Engineer: What is the target, and where does the binder sit?

Analyst: It is the PCI domain of eukaryotic translation initiation factor 3 subunit C from Kluyveromyces lactis. The site is a largely hydrophobic helical surface with neighbouring loops. All structures and effects on binding here are computed, not measured.

Engineer: The target sequence is: FHQHINLDLIDTVYMTCSLLLDVPHMAAYYSGIKVKRIPVFQKSIRRILESSEKAIFHGPPETLRDHILYAAKSMQKGDYLQSIEYLRKISVWSLLSKSDDIINQLSEKVQIETLKTYIFTYKRFYSKISISKLSKLFDLDIEKVLAVAQNIINDYEVKAKLDENNEYIIFERGEE

The starting minibinder, 64 residues long, is: MRFVDRNFDKKNPGFYIPLNRYGIYIARIILENTSPTTPEGRSIRRLLKRLIRELKEDEAFLKQ

Predicted starting complex, target first:
Amino acid sequence: FHQHINLDLIDTVYMTCSLLLDVPHMAAYYSGIKVKRIPVFQKSIRRILESSEKAIFHGPPETLRDHILYAAKSMQKGDYLQSIEYLRKISVWSLLSKSDDIINQLSEKVQIETLKTYIFTYKRFYSKISISKLSKLFDLDIEKVLAVAQNIINDYEVKAKLDENNEYIIFERGEE
Amino acid sequence: MRFVDRNFDKKNPGFYIPLNRYGIYIARIILENTSPTTPEGRSIRRLLKRLIRELKEDEAFLKQ
Repeated sequence: FHQHINLDLIDTVYMTCSLLLDVPHMAAYYSGIKVKRIPVFQKSIRRILESSEKAIFHGPPETLRDHILYAAKSMQKGDYLQSIEYLRKISVWSLLSKSDDIINQLSEKVQIETLKTYIFTYKRFYSKISISKLSKLFDLDIEKVLAVAQNIINDYEVKAKLDENNEYIIFERGEE
Repeated sequence: MRFVDRNFDKKNPGFYIPLNRYGIYIARIILENTSPTTPEGRSIRRLLKRLIRELKEDEAFLKQ
């Protein structure tokens, strides 16, 4: 009886994971950071985004894939609020008694991963970015923005550092 | 059921291990917010517990 719902739930978990992990990773890759390109396979964000470039989708989202696609595009633009709203509208959540609580817990992850995507996308345009400005733009506490910046520096080996007062991310120019 | 094709996953372990770990994280969020007091909630919770178990097994397989 629940076999169709179970597959939809597993697919929803998978595509939400792919959204949150892959969108900032793609931004890192296209910004020139030395990371491997995400492989193309069925249900990957890369495949979904690339196929949408070949086809123009008109009208409101209907499927899980449509919602994830629009959420991903919203993240790429820095619009975490719109991304959260596309996630909220995924039909599987309506089968769960506390869907609002689930989405609220996912919302902070969307804010964080959208912040990461923004930093990767725009780091080449700035010598430094204000921590307080990022905090206001993404509605995240200063501590969380600092944690994201440290995560980016450590995990992606971005040539950057925080200044002595933790007020700016300072992007270090390489030898070129 | 598997999150991703195991043979393809083994070819790209550095990519798929983080994906499996994130899957466990999100499955736990859903599990914590799914009622154990209804038949539907119990069924969903069993599925999520199975998914978490399978993702942990897949991570171990990908690592050797």

Do Phe8→Gly and Phe15→Leu make the binder less effective?

Analyst: Yes, less effective in the prediction. Gly8, in helix 1, gives up the target's Pro39 and Phe41. Leu15, in helix 2, keeps target Pro39 but loses Ile38 and Phe41. The aromatic rings probably cover this loop better.

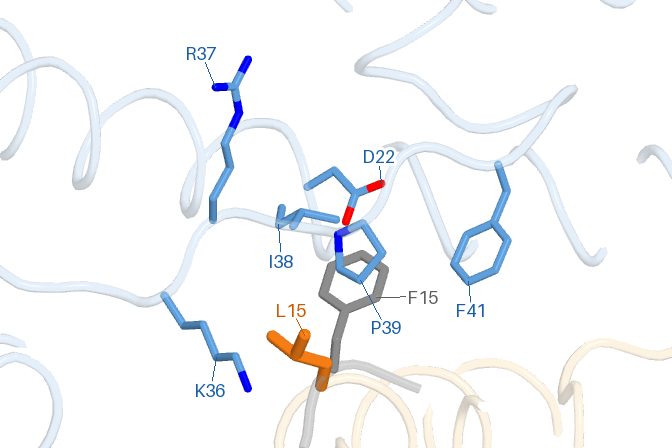
Phe15→Leu by target Ile38, Pro39 and Phe41, with the old side chain gray, the new orange and target residues blue. These views use one predicted model apiece and draw its polar contacts as dashes; some don't hold up in repeat predictions, and the text doesn't count them.

Engineer: Do Phe3→Tyr, Ala27→Glu, Glu32→Asp and Asn33→Lys make it stick better?

Analyst: No, predicted binding is far worse, with no reliable placement. Originally, loop residue Phe3 lies against target Val13 and Tyr14, and binder Ala27 grazes that valine. Polar groups may suit this greasy patch poorly, but no mutation is isolated.

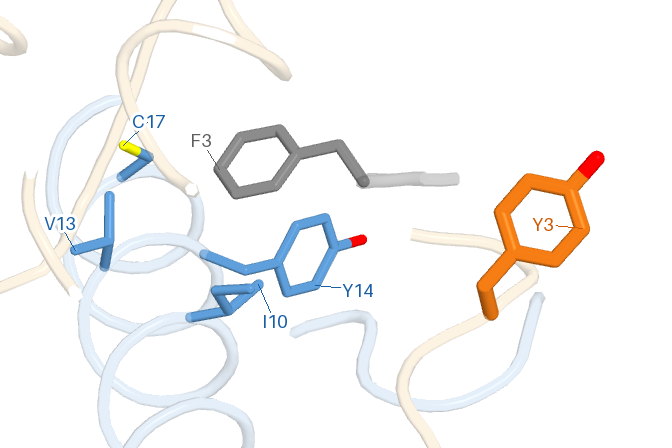
Phe3→Tyr, overlaid on the earlier pose, by target Ile10, Val13 and Tyr14.

Engineer: Tell me whether Tyr22→Leu and Leu47→Phe leave binding better or worse.

Analyst: Better, as modelled, and both carry forward. Leu22, in helix 2, keeps the target's Cys17, Leu20 and Leu21 and adds Lys109. Phe47, in helix 3, meets target Asn6, Leu9 and Ile10, as leucine did. A closer hydrophobic fit is plausible at either position.

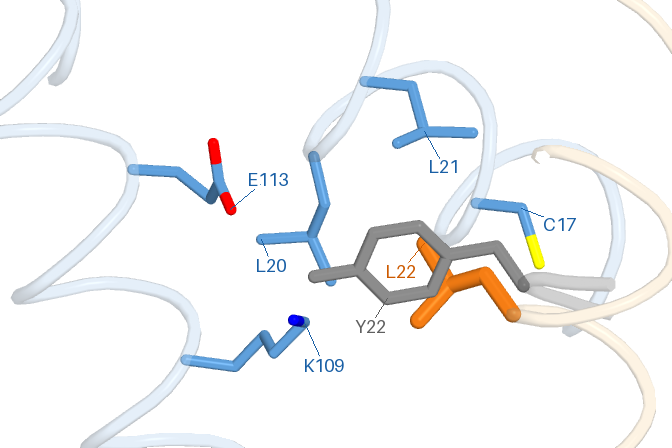
Tyr22→Leu by target Cys17, Leu20, Leu21 and Lys109.

Engineer: On that new design, do Asn12→Tyr, Leu22→Lys, Ile29→Arg and Phe47→Ile weaken binding?

Analyst: Yes, greatly, in the prediction, and no dependable pose emerges. Charges replace binder Leu22, which faced target Leu20 and Leu21, and binder Ile29, which faced target Ile102 and Gln105. Burying them could be costly, though the other mutations may contribute.

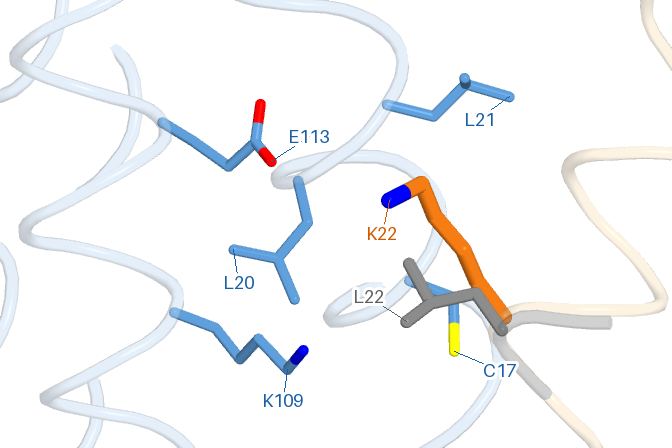
Leu22→Lys by target Leu20, Leu21 and Lys109.

Engineer: Do Ile30→Val and Ser43→Leu improve the grip?

Analyst: No, computed binding is far worse, and the pose changes. Ile30, in helix 2, met target Leu9, Trp93 and Ile102; valine meets Leu9 and Leu96. In helix 3, Leu43 loses serine's contact with target His2. Valine may underfill its hollow, or leucine may fit badly.

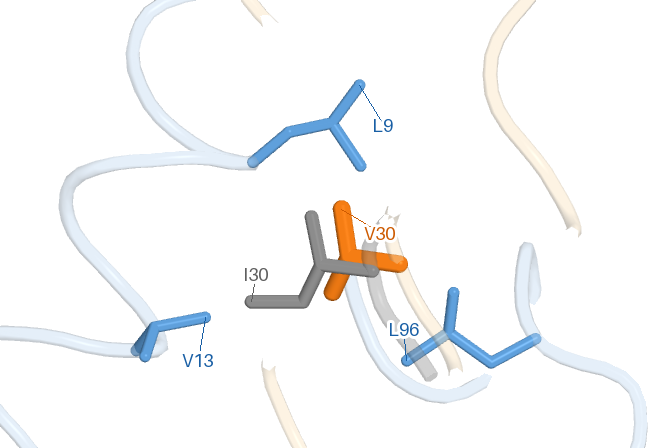
Ile30→Val by target Leu9, Val13 and Leu96, with the old binder overlaid on the new pose.

Engineer: Are Asn33→Ile and Phe47→Lys better or worse than the best design so far?

Analyst: Far worse, by prediction. The binder sits differently, with its helix 2 position 33 trading target Lys98 and Ile102 for Leu95 and Leu96. Lys47 retains only target Ile10, and its charge probably suits that nonpolar surface poorly.

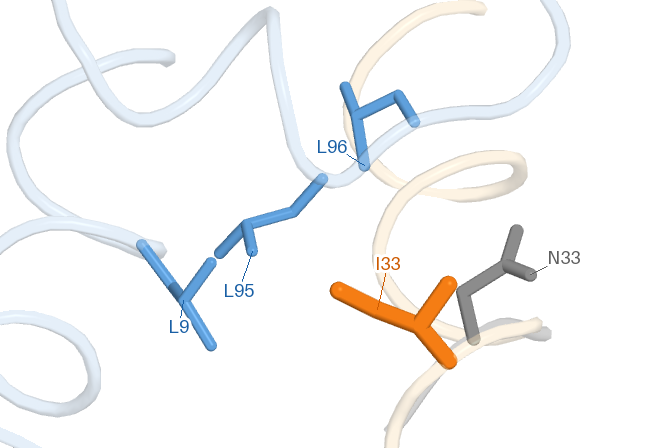
Asn33→Ile by target Leu95 and Leu96, with the old binder overlaid on the new pose.

Engineer: Do Asn12→Asp and Leu51→Trp render the binder less effective?

Analyst: No, it is predicted to be about equally effective, and neither is kept. Loop residue 12 still touches target Pro39. In helix 3, Trp51 reaches target Ile10 and Val13, where leucine had no lasting contact. The contacts don't explain why this brings no net gain.

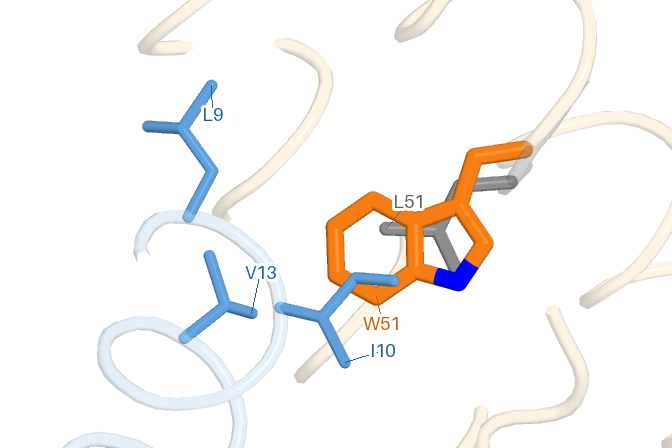
Leu51→Trp by target Leu9, Ile10 and Val13.

Engineer: Would Phe15→Ser, Leu19→Thr, Asn33→Gln and Phe47→Lys make it stick better?

Analyst: No, modelled binding is worse. In a different pose, binder Thr19 hydrogen-bonds to target Lys109, and binder Gln33 to target Ser97 and the Leu95 backbone. But Ser15 abandons the target loop around Ile38, and Lys47 loses target Asn6 and Leu9. The new bonds apparently cannot repay the lost packing.

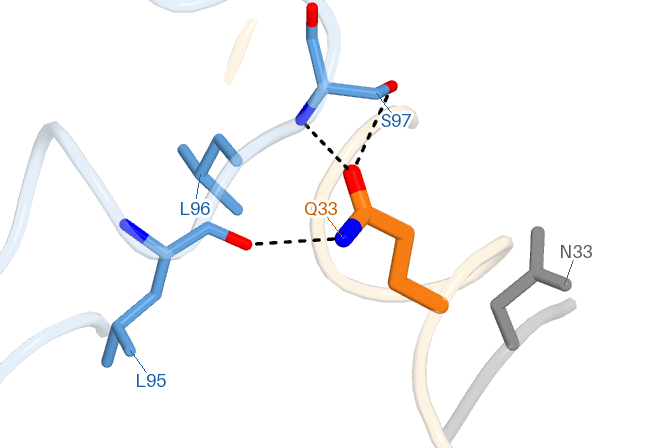
Asn33→Gln by target Leu95, Leu96 and Ser97, with the old binder overlaid on the new pose.

Engineer: Do Pro18→Glu and Phe47→Tyr leave binding better or worse?

Analyst: Worse, as computed. Position 18, in helix 2, only brushes target Leu21 either way. Tyr47 keeps target Asn6 and Ile10 but loses Leu9, and binder Phe8 leaves target Phe41. The added hydroxyl may be unwelcome, though glutamate could share the blame.

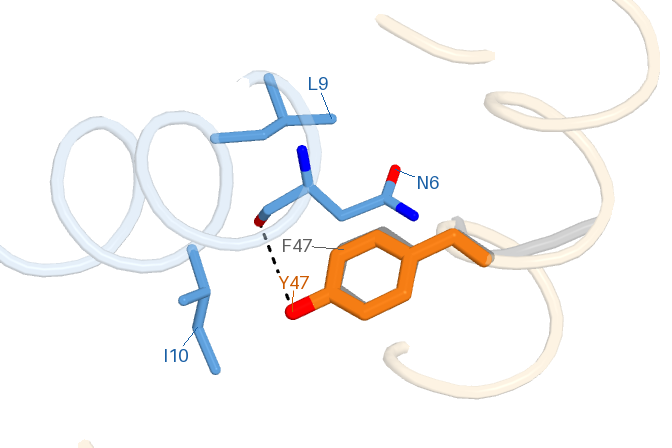
Phe47→Tyr by target Asn6, Leu9 and Ile10.

Engineer: Do Phe8→Ile and Leu48→Tyr weaken binding?

Analyst: Yes, the predicted drop is large. Ile8 loses the ring's contact with target Phe41. Tyr48, in helix 3, keeps target Leu9 and hydrogen-bonds to the target's Ile10 backbone, but the pose shifts. Lost aromatic packing or added bulk could be responsible.

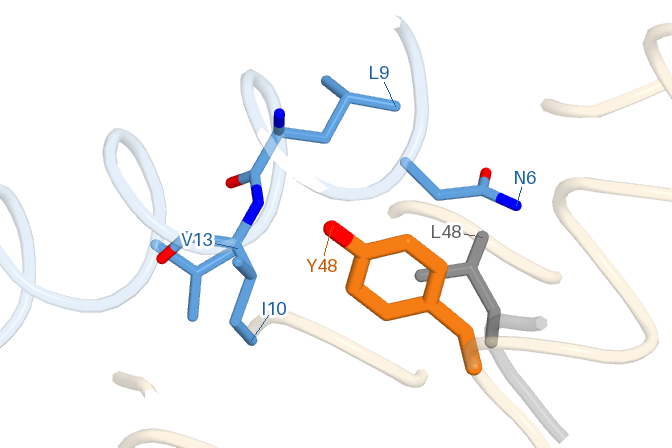
Leu48→Tyr by target Leu9, Ile10 and Val13.

Engineer: In your view, do Glu40→Val and Phe47→Tyr help it stick?

Analyst: No, expected binding is far worse, in another pose. Glu40, in helix 3, skimmed target His2; valine rests on target Asn6. Tyr47 leaves target Asn6 and Leu9 and hydrogen-bonds to target Tyr14. Both mutants carrying this tyrosine do worse, suggesting phenylalanine fits better, though neither isolates it.

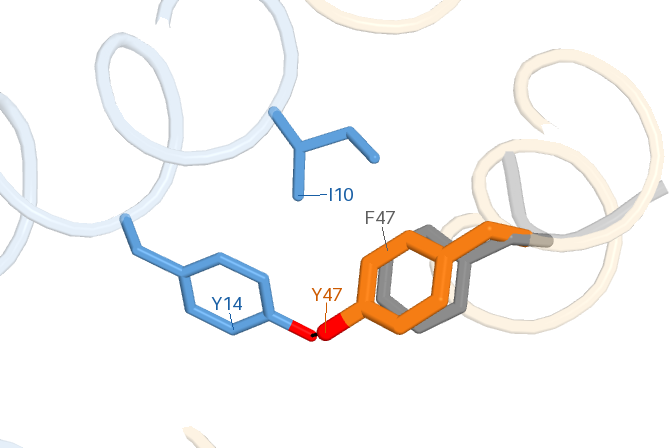
Phe47→Tyr by target Ile10 and Tyr14, with the old binder overlaid on the new pose.

Engineer: Tell me how Lys11→Arg, Phe15→Tyr, Asn20→Val and Leu51→Trp compare with the best design so far.

Analyst: Far better in predicted binding, and all four carry forward. Tyr15 keeps target Ile38 and Pro39, gives up His25, Lys36 and Arg37, and hydrogen-bonds to target Asp22, which phenylalanine's ring cannot do. Trp51 again covers target Ile10 and Val13. Binder positions 11 and 20 make no consistent contact before or after. Since Trp51 brought no gain alongside Asp12, Tyr15 is a plausible contributor, but the credit stays shared.

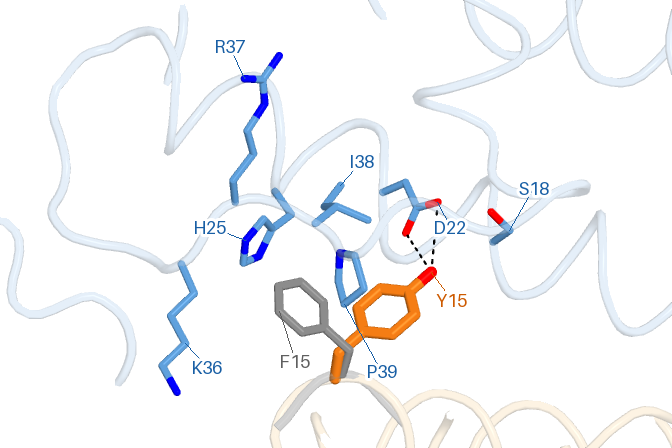
Phe15→Tyr by target Asp22, Ile38 and Pro39.

Engineer: From there, do Ser35→Gln and Trp51→Asp make the binder less effective?

Analyst: Yes, far less, as modelled, and it docks differently. Loop residue 35 loses only a glancing contact with target Ser97. Asp51 scarcely reaches target Ile10 and loses Val13. A short, charged side chain probably cannot replace a broad ring on these hydrophobic residues.

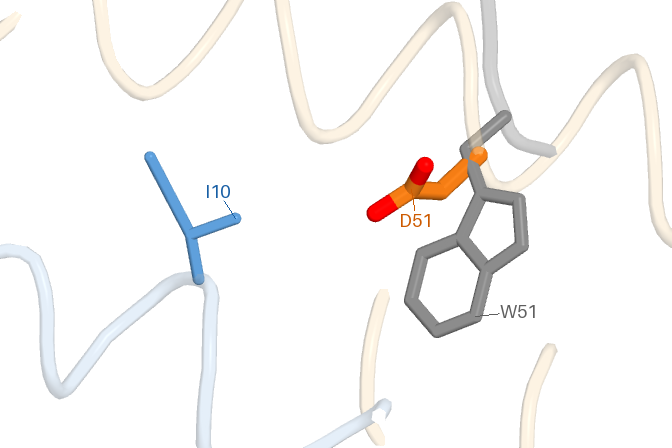
Trp51→Asp by target Ile10, with the old binder overlaid on the new pose.

Engineer: Do Phe3→Val and Trp51→Ser improve binding?

Analyst: No, the prediction is far worse. Both rings covered target Ile10 and Val13, and neither replacement does. The pose shifts, and binder Tyr15 loses its bond to target Asp22. That patch seems to need large side chains.

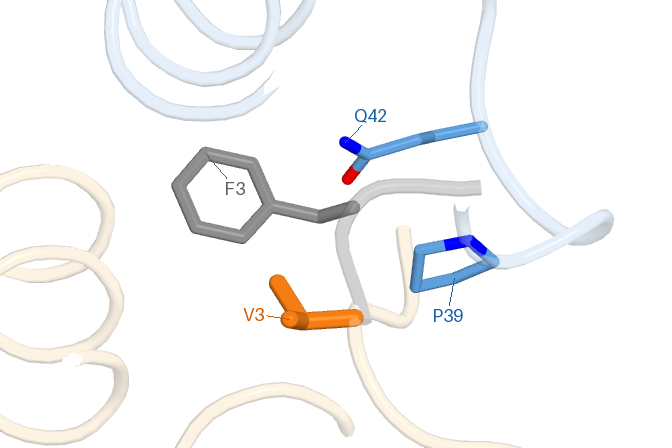
Phe3→Val by target Pro39 and Gln42, with the old binder overlaid on the new pose.

Engineer: Is binding better or worse with Phe8→Ile, Asn12→Ile, Ile30→Met and Ser43→His?

Analyst: Far worse, as computed, with the binder repositioned. Ile8 loses target Phe41, Ile12 leaves target Pro39, Met30 leaves target Trp93 and Ile102, and His43 lacks serine's hydrogen bond to target His2. Too much moves to single out a cause.

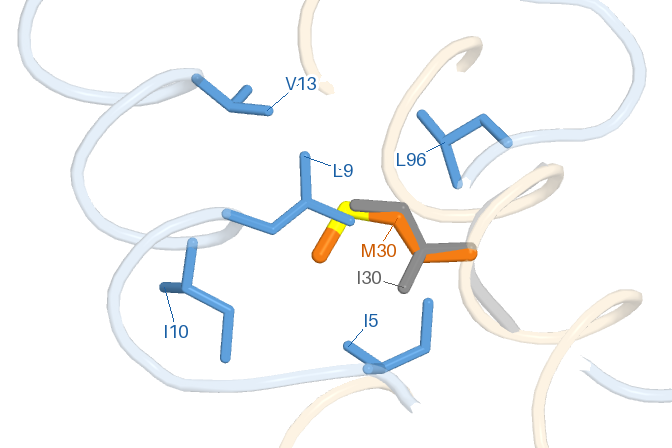
Ile30→Met by target Ile5, Leu9, Ile10 and Leu96, with the old binder overlaid on the new pose.

Engineer: Do Leu22→Arg and Ser35→Asp weaken binding?

Analyst: Yes, sharply, by prediction. In a changed pose, Arg22 leaves target Cys17, Leu20 and Leu21. It forms a salt bridge with target Glu113 and a hydrogen bond to target Tyr156, but nears the target's like-charged Lys116. Binder position 35 still just grazes target Ser97. The polar links seem a poor trade for leucine's packing.

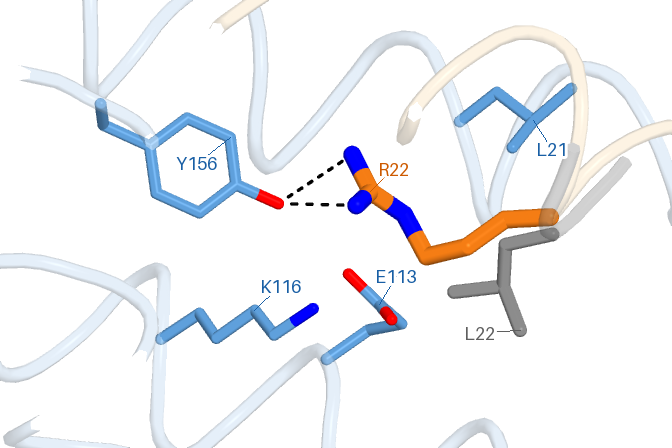
Leu22→Arg by target Glu113, Lys116 and Tyr156, with the old binder overlaid on the new pose.

Engineer: Which design comes out best overall?

Analyst: The one with Lys11→Arg, Phe15→Tyr, Asn20→Val, Tyr22→Leu, Leu47→Phe and Leu51→Trp. It is predicted to bind far better than the start, with a confidently modelled interface.

Its sequence is: MRFVDRNFDKRNPGYYIPLVRLGIYIARIILENTSPTTPEGRSIRRFLKRWIRELKEDEAFLKQ

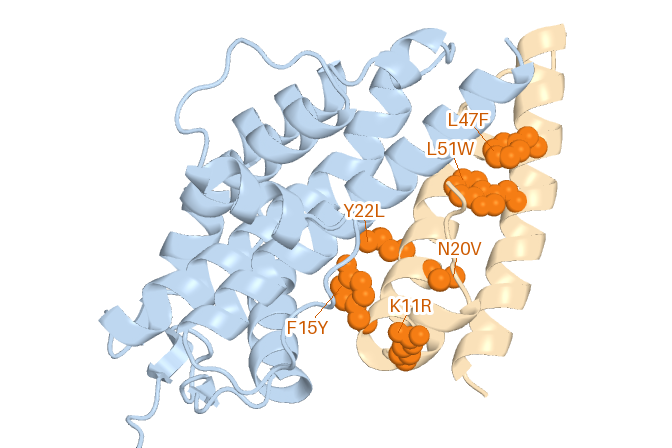
The final complex, with the target pale blue, the binder pale orange and the mutated side chains as orange spheres.

Engineer: So what does this target want from a binder?

Analyst: The predictions favor a broad hydrophobic face. On binder helix 2, aliphatic Leu19 and Leu22 cover target Cys17 and Leu21, Ile26 meets target Val13 and Leu106, and Ile30 fits against target Leu9, Trp93 and Ile102. The binder's aromatic Phe3, Phe47 and Trp51 surround target Ile10, while its Phe8 meets target Phe41. At binder position 15, tyrosine combines packing on the target loop with a hydrogen bond to target Asp22, and at 43, small serine bonds to target His2.

The predictions disfavor shrinking those rings, placing charges at binder positions 22, 47 or 51, using tyrosine at 47, and trading packing for polar bonds. Every mutant combines mutations, so each single-position preference remains an inference.